# Editing a minibinder against a Daejeonella lutea YPEB domain protein

The starting design was a 91-residue minibinder, aimed at a peptidase propeptide and YPEB domain-containing protein from Daejeonella lutea.

Target sequence, possibly a single domain: MYLKSLLFLLLSPFFITNQSVITLSEMERSISIDSKEFEKMVQPKGFKLSASFKDPIREDRDISFYDKGETAKEYASIKKSSHNGRVVSIEYSSYDQKEHENLIKQALSSGYRRISDVTPTYEQGQLIVSPSSFVDFQGNKTYITVVSDQLISTKIGL

Starting binder: MIAEVLRDALARAVSDVDPVDDSDDLRVYEVETDDVLVKVFVPPHIDGGPRRLFIVIFERTADGEYEPIDEFSLTLDQARALLELLREELA

Folding the sequences together gives this model.
Amino acid sequence: MYLKSLLFLLLSPFFITNQSVITLSEMERSISIDSKEFEKMVQPKGFKLSASFKDPIREDRDISFYDKGETAKEYASIKKSSHNGRVVSIEYSSYDQKEHENLIKQALSSGYRRISDVTPTYEQGQLIVSPSSFVDFQGNKTYITVVSDQLISTKIGL
Amino acid sequence: MIAEVLRDALARAVSDVDPVDDSDDLRVYEVETDDVLVKVFVPPHIDGGPRRLFIVIFERTADGEYEPIDEFSLTLDQARALLELLREELA
Repeated sequence: MYLKSLLFLLLSPFFITNQSVITLSEMERSISIDSKEFEKMVQPKGFKLSASFKDPIREDRDISFYDKGETAKEYASIKKSSHNGRVVSIEYSSYDQKEHENLIKQALSSGYRRISDVTPTYEQGQLIVSPSSFVDFQGNKTYITVVSDQLISTKIGL
Repeated sequence: MIAEVLRDALARAVSDVDPVDDSDDLRVYEVETDDVLVKVFVPPHIDGGPRRLFIVIFERTADGEYEPIDEFSLTLDQARALLELLREELA
């Protein structure tokens, strides 16, 4: 009953989080830039490189992960996929349902149109926005938004 | 069937990552059946976040070739939790 209110009170004054949520516009602008420019965009938001490797499935591709937050509930991550050094796909994951719904609203208000009756896949020009969610293995619901370049496929089965 | 193959591939990867690991190579652990292949990739550790595994699941097509059908990543802690869940559910 009072646990949510008490936790909110205890965290608000001492746990000022970075307001560096990623916007749809930022995800869109990430497409086609190089890794150095991408890092300039996301590092001020608190994201740190946590993994980087050559894509073992697709040639001339690289995968990098950037993580933010210390607890499962505050955790957010970005998977960046690049082709020949230029970003072709950004996958943003977090546990924030309201943020996720706002990203979808941004896509619709920006002119993205749904192109599938089966999956929530949205298109505008050369960009695709693919929102999804799942319950992770610890019982937390994870929200995922992928922005990708339609001309250069960057993800298996998306 | 996919769950059993995933359990076995995760078990191999997690057991090898548990010690402090300074390899600079992308390692792979895989388990294959007639219909399903799971690959678990272990990238080199970078101090910016938790250790992470990258998983790709393949299915054999009618042509006999494996095609990827899903890919996702887990932190090492998430991978351990999933492995425990799969062992309990498949026991």

The binder laid its strands and loops across the target's sheet. Its Phe54 rested against target Phe53, Pro56 and Ile63, while its second helix reached target Phe137. Binder Arg52 formed a salt bridge with target Asp67, and binder Glu71 paired with target Arg58 and Lys79.

All structures and binding effects here were computed, and none has been tested experimentally.

## 1. Positions 41, 50 and 82

The first variant changed phenylalanine 41 to glutamine, proline 50 to phenylalanine and leucine 82 to alanine. Its predicted binding was far worse than the starting design's.

The edited residues kept their partners, and Phe50 even reached target Tyr75, but binder Gly48 lost a backbone hydrogen bond to target Leu49. Removing proline may have loosened that loop, while the other edits offered less hydrophobic surface to target Pro56 and Phe137.

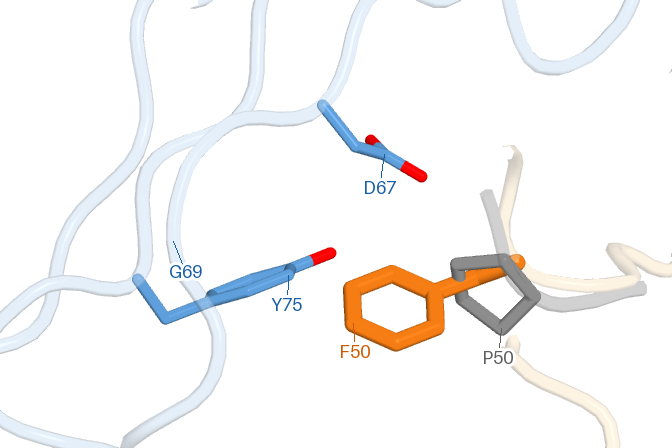
Proline 50 to phenylalanine near target Asp67 and Tyr75, with the old side chain gray, the new one orange and target residues blue. Throughout, dashed lines are the polar contacts of just the one model drawn; the description keeps to bonds found in a majority of the models.

## 2. Positions 12, 46 and 54

Computed for arginine 12 to glutamate, isoleucine 46 to valine and phenylalanine 54 to tyrosine: essentially unaltered binding.

Binder position 12 had no steady contact either way, and the shorter Val46 no longer reached target Ala51. Tyr54 stayed against target Phe53 and Ile63, trading Pro56 for Phe65. The starting sequence remained the working design.

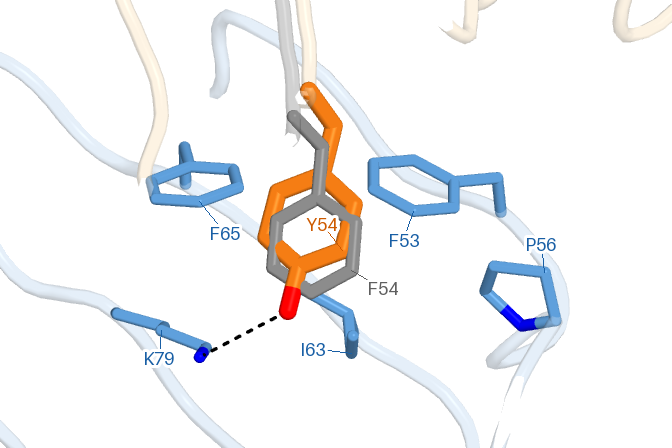
Phenylalanine 54 to tyrosine among target Phe53, Pro56, Ile63 and Phe65.

## 3. Positions 48, 52, 54 and 56

With glycine 48 to glutamate, arginine 52 to glutamate, phenylalanine 54 to asparagine and valine 56 to leucine, the binder was expected to bind far less tightly.

No reliable bound arrangement emerged. Plausibly, Glu52 repelled target Asp67, and the small, polar Asn54 could not cover the hydrophobic patch around target Phe53.

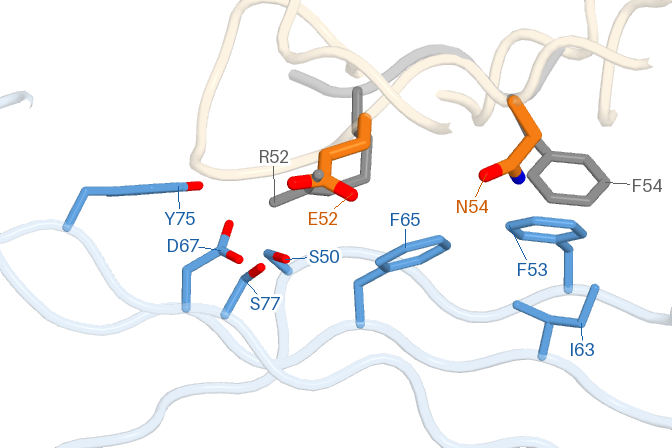
Phenylalanine 54 to asparagine and arginine 52 to glutamate, overlaid on the earlier pose near target Phe53 and Asp67.

## 4. Positions 41, 54 and 85

The variant with phenylalanine 41 to tyrosine, phenylalanine 54 to tyrosine and leucine 85 to phenylalanine was predicted to bind better.

Tyr41 stayed on target Pro56. Tyr54 again traded target Pro56 for Phe65, this time adding a hydrogen bond to Lys79. Where Leu85 had only grazed target Phe137, Phe85 settled against it, joined by binder Ala81. Fuller aromatic contact may have helped, although Tyr54 had brought no net gain in variant 2. All three edits entered the working design.

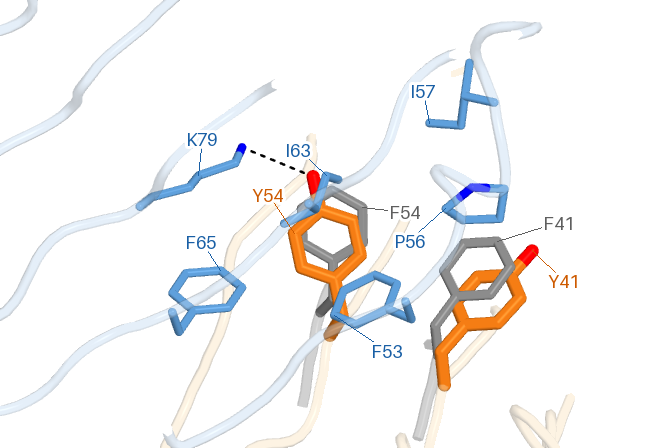
Phenylalanines 54 and 41 changed to tyrosine, beside target Phe53, Pro56, Phe65 and Lys79.

## 5. Positions 68, 71 and 85

Changing proline 68 to glutamate, glutamate 71 to methionine and phenylalanine 85 to leucine greatly weakened predicted binding.

Uncharged Met71 gave up the salt bridges to target Arg58 and Lys79, and Leu85 drew back from target Phe137. Glu68, replacing a proline that had touched target Ile57, paired with Arg58, but apparently could not compensate.

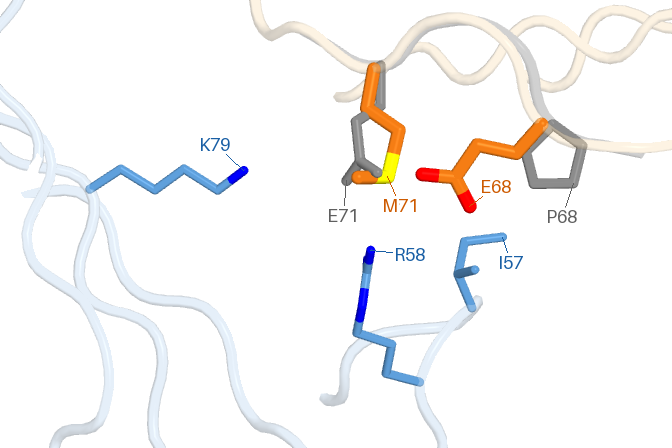
Glutamate 71 to methionine and proline 68 to glutamate near target Ile57, Arg58 and Lys79.

## 6. Positions 50, 54 and 81

Introducing proline 50 to alanine, tyrosine 54 to glutamine and alanine 81 to leucine sharply decreased modeled affinity.

Of the tyrosine's target partners, Gln54 kept Phe53 but lost Ile63, Phe65 and Lys79, suggesting that a flexible amide was a poor substitute for a ring. Ala50 only brushed target Ser50 and Asp67, and Leu81 lost alanine's contact with target Phe137.

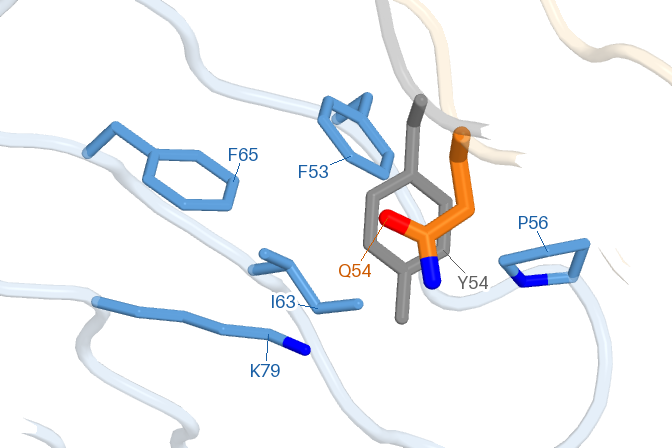
Tyrosine 54 to glutamine with target Phe53, Ile63, Phe65 and Lys79.

## 7. Positions 46, 56 and 81

Isoleucine 46 to glutamate, valine 56 to isoleucine and alanine 81 to aspartate were compared, together, with the working design. Predicted binding was about equivalent.

Glu46 still lay along target Leu49, Ser50 and Ala51, adding a backbone hydrogen bond to Ser50. Ile56 stayed on target Ile57, and Asp81 kept target Phe137 while hydrogen bonding to Gln138. These gains may have been offset as binder Glu71 neared the like-charged target Asp55. The edits were not kept.

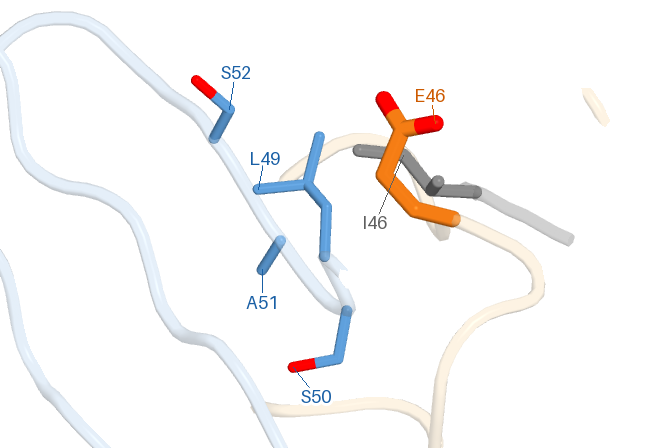
Isoleucine 46 to glutamate alongside target Leu49, Ser50 and Ala51.

## 8. Positions 48, 50 and 52

Computed for glycine 48 to methionine, proline 50 to serine and arginine 52 to lysine: weaker binding.

Lys52 kept its positive charge and its contact with target Phe65, yet exchanged the bonds to Asp67 and Tyr75 for a hydrogen bond to Ser77. Arginine's longer, forked side chain may span that site better. Met48 found no steady partner, Ser50 lost touch with the target's own Ser50, and the binder shifted, separating its Tyr54 from target Phe65 and Lys79.

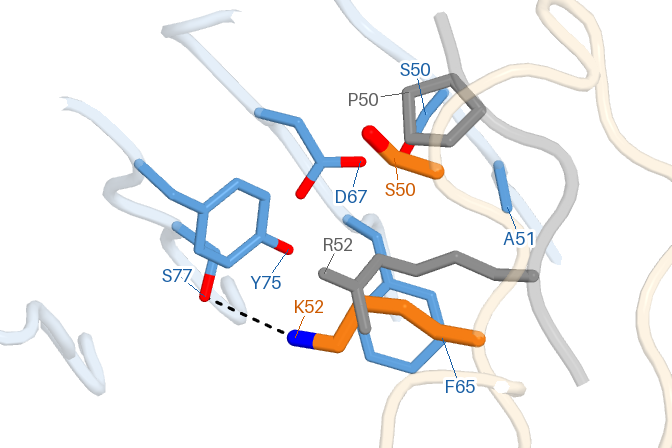
Arginine 52 to lysine and proline 50 to serine near target Asp67, Tyr75 and Ser77.

## 9. Positions 43, 71 and 81

With proline 43 to glutamate, glutamate 71 to tyrosine and alanine 81 to valine, much looser binding was expected.

The binder could not be placed with confidence. Tyr71 removed the charge facing target Arg58 and Lys79, while Glu43 put a charge where proline had met target Ala51 and Phe53. Either could have hurt.

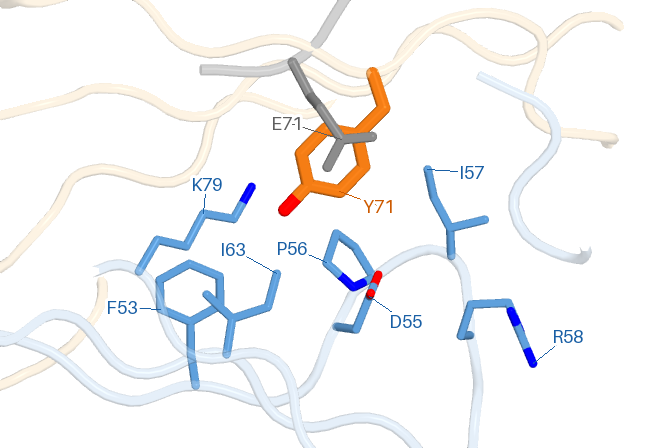
Glutamate 71 to tyrosine near target Arg58 and Lys79.

## 10. Positions 50, 54, 71 and 81

The variant combining proline 50 to asparagine, tyrosine 54 to methionine, glutamate 71 to glutamine and alanine 81 to leucine probably bound far worse, by prediction.

Gln71 resembled glutamate in shape but lacked its charge, and both salt bridges vanished. Met54 covered target Phe53, Pro56 and Ile63 but lost Phe65 and the Lys79 hydrogen bond. Asn50 made only glancing contacts, while Leu81 stayed on target Phe137.

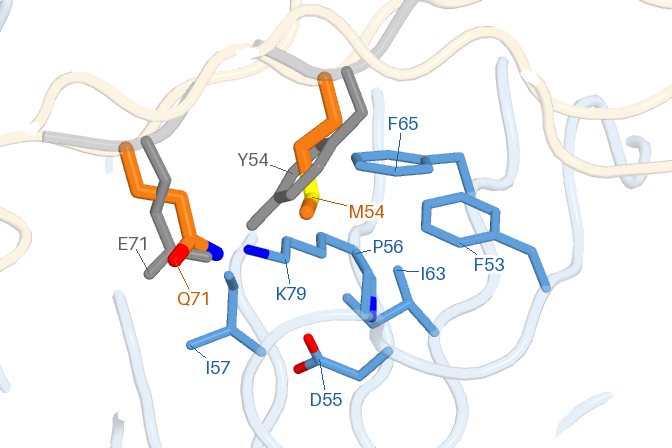
Tyrosine 54 to methionine and glutamate 71 to glutamine around target Phe53, Ile63 and Lys79.

## 11. Positions 41, 52, 68 and 82

Changing tyrosine 41 to arginine, arginine 52 to histidine, proline 68 to arginine and leucine 82 to methionine severely weakened computed binding.

The modeled complex was too uncertain to interpret. Histidine, shorter and mostly neutral, was unlikely to preserve the salt bridge to target Asp67, and the new arginines put charge where rings had met target Pro56 and Ile57.

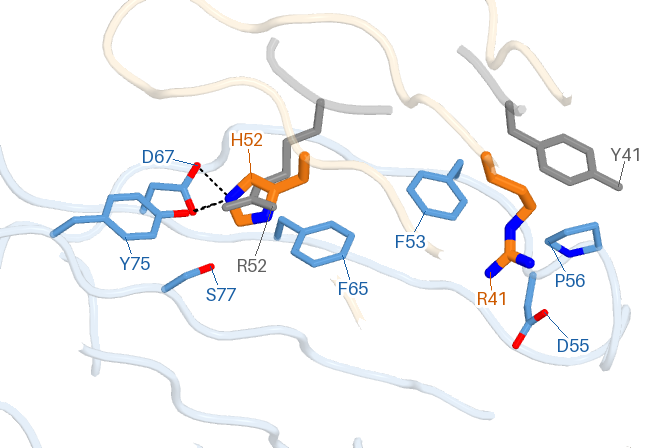
Arginine 52 to histidine and tyrosine 41 to arginine near target Pro56, Asp67 and Tyr75.

## 12. Positions 41, 73 and 81

Introducing tyrosine 41 to phenylalanine, serine 73 to isoleucine and alanine 81 to valine decreased predicted affinity.

Phe41 added contact with target Ile57, and Val81 stayed on target Phe137. Ile73 touched target Lys79 as well as Phe65, and its bulk may have displaced binder Tyr54, which left Phe65. Binder Leu26 and Pro43 also lost target Phe53 and Ala51, respectively.

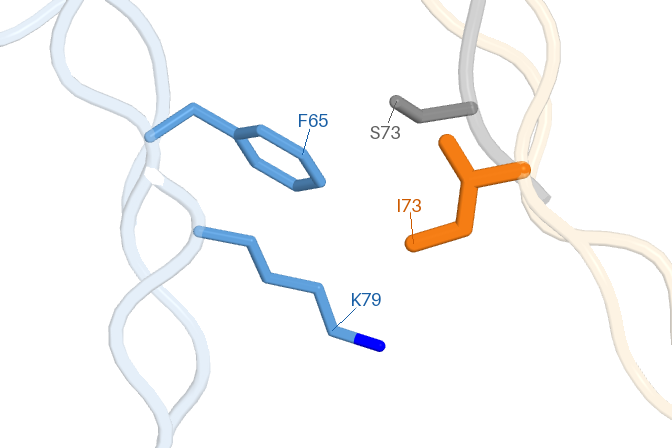
Serine 73 to isoleucine beside target Phe65 and Lys79.

## 13. Positions 26, 44, 46 and 52

Leucine 26 to histidine, proline 44 to alanine, isoleucine 46 to histidine and arginine 52 to alanine came next. Against the working design, modeled binding was judged far worse.

No dependable docking was found. Alanine could not reproduce Arg52's bonds to target Asp67 and Tyr75, and the histidines replaced hydrophobic residues facing target Phe53 and Leu49, leaving several possible causes.

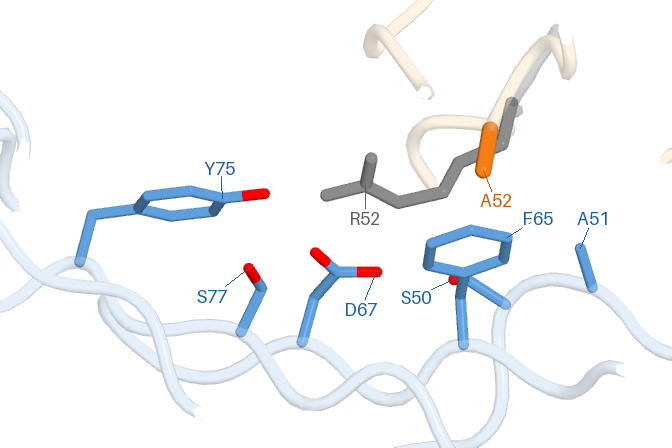
Arginine 52 to alanine, overlaid on the earlier pose near target Phe65, Asp67 and Tyr75.

## 14. Positions 1, 25, 31 and 78

Computed for methionine 1 to glycine, aspartate 25 to glutamate, valine 31 to alanine and glutamine 78 to lysine: tighter binding.

Gln78 had only skimmed target Tyr95 and Phe137, whereas Lys78 formed a hydrogen bond to Tyr95 and a salt bridge with Asp136. The other positions had no steady target contact before or after, making lysine the likeliest contributor, though it was never tested alone. All four edits entered the working design.

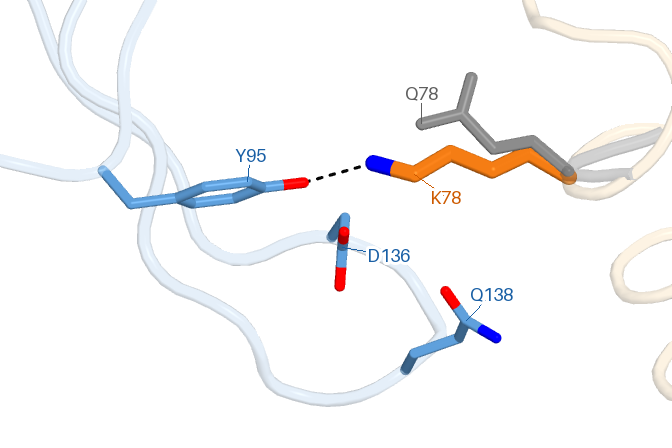
Glutamine 78 to lysine beside target Tyr95, Asp136 and Gln138.

## 15. Positions 41, 52 and 71

With tyrosine 41 to tryptophan, arginine 52 to glutamate and glutamate 71 to lysine, the binder was expected to bind far less tightly.

No trustworthy complex emerged. The charge reversals presumably set Glu52 against target Asp67 and Lys71 against target Arg58, obscuring any effect of the tryptophan.

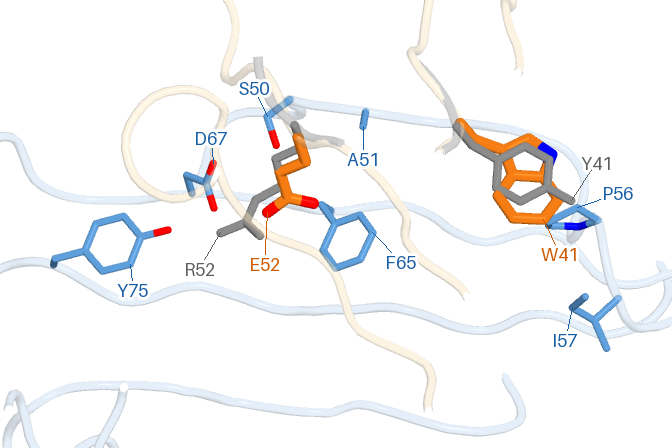
Arginine 52 to glutamate and tyrosine 41 to tryptophan, overlaid on the earlier pose near target Pro56 and Asp67.

## What this target wants

The best design was variant 14, which carried the edits of variant 4. It had a confidently modeled interface and was predicted to bind better than the start.

Final binder: GIAEVLRDALARAVSDVDPVDDSDELRVYEAETDDVLVKVYVPPHIDGGPRRLYIVIFERTADGEYEPIDEFSLTLDKARALLEFLREELA

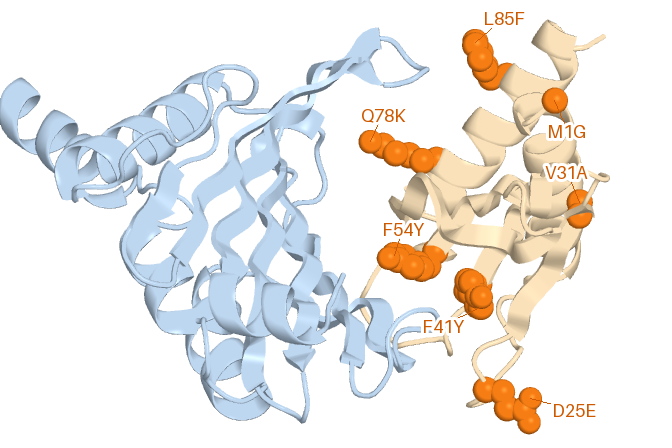
The final complex, with the target pale blue, the binder pale orange and side chains that differ from the start as orange spheres.

Because edits came in groups, individual preferences are inferences. The predictions favor matched charges: binder Arg52 facing target Asp67 and Tyr75, Glu71 facing target Arg58, and Lys78 facing target Asp136 and Tyr95. Every variant replacing Arg52 or Glu71 fared worse, even with lysine at 52 or glutamine at 71.

They also favor aromatic rings: tyrosine or phenylalanine at binder position 54 over target Phe53 and Ile63, Tyr41 against target Pro56, and Phe85, supported by Leu82, against target Phe137. Binder positions 46 and 56 tolerated some variation.

The predictions argue against neutralizing or reversing those charges, removing the ring at binder position 54, replacing the binder's loop prolines at 43 and 50, and adding hydrophobic bulk at its positions 73 or 81.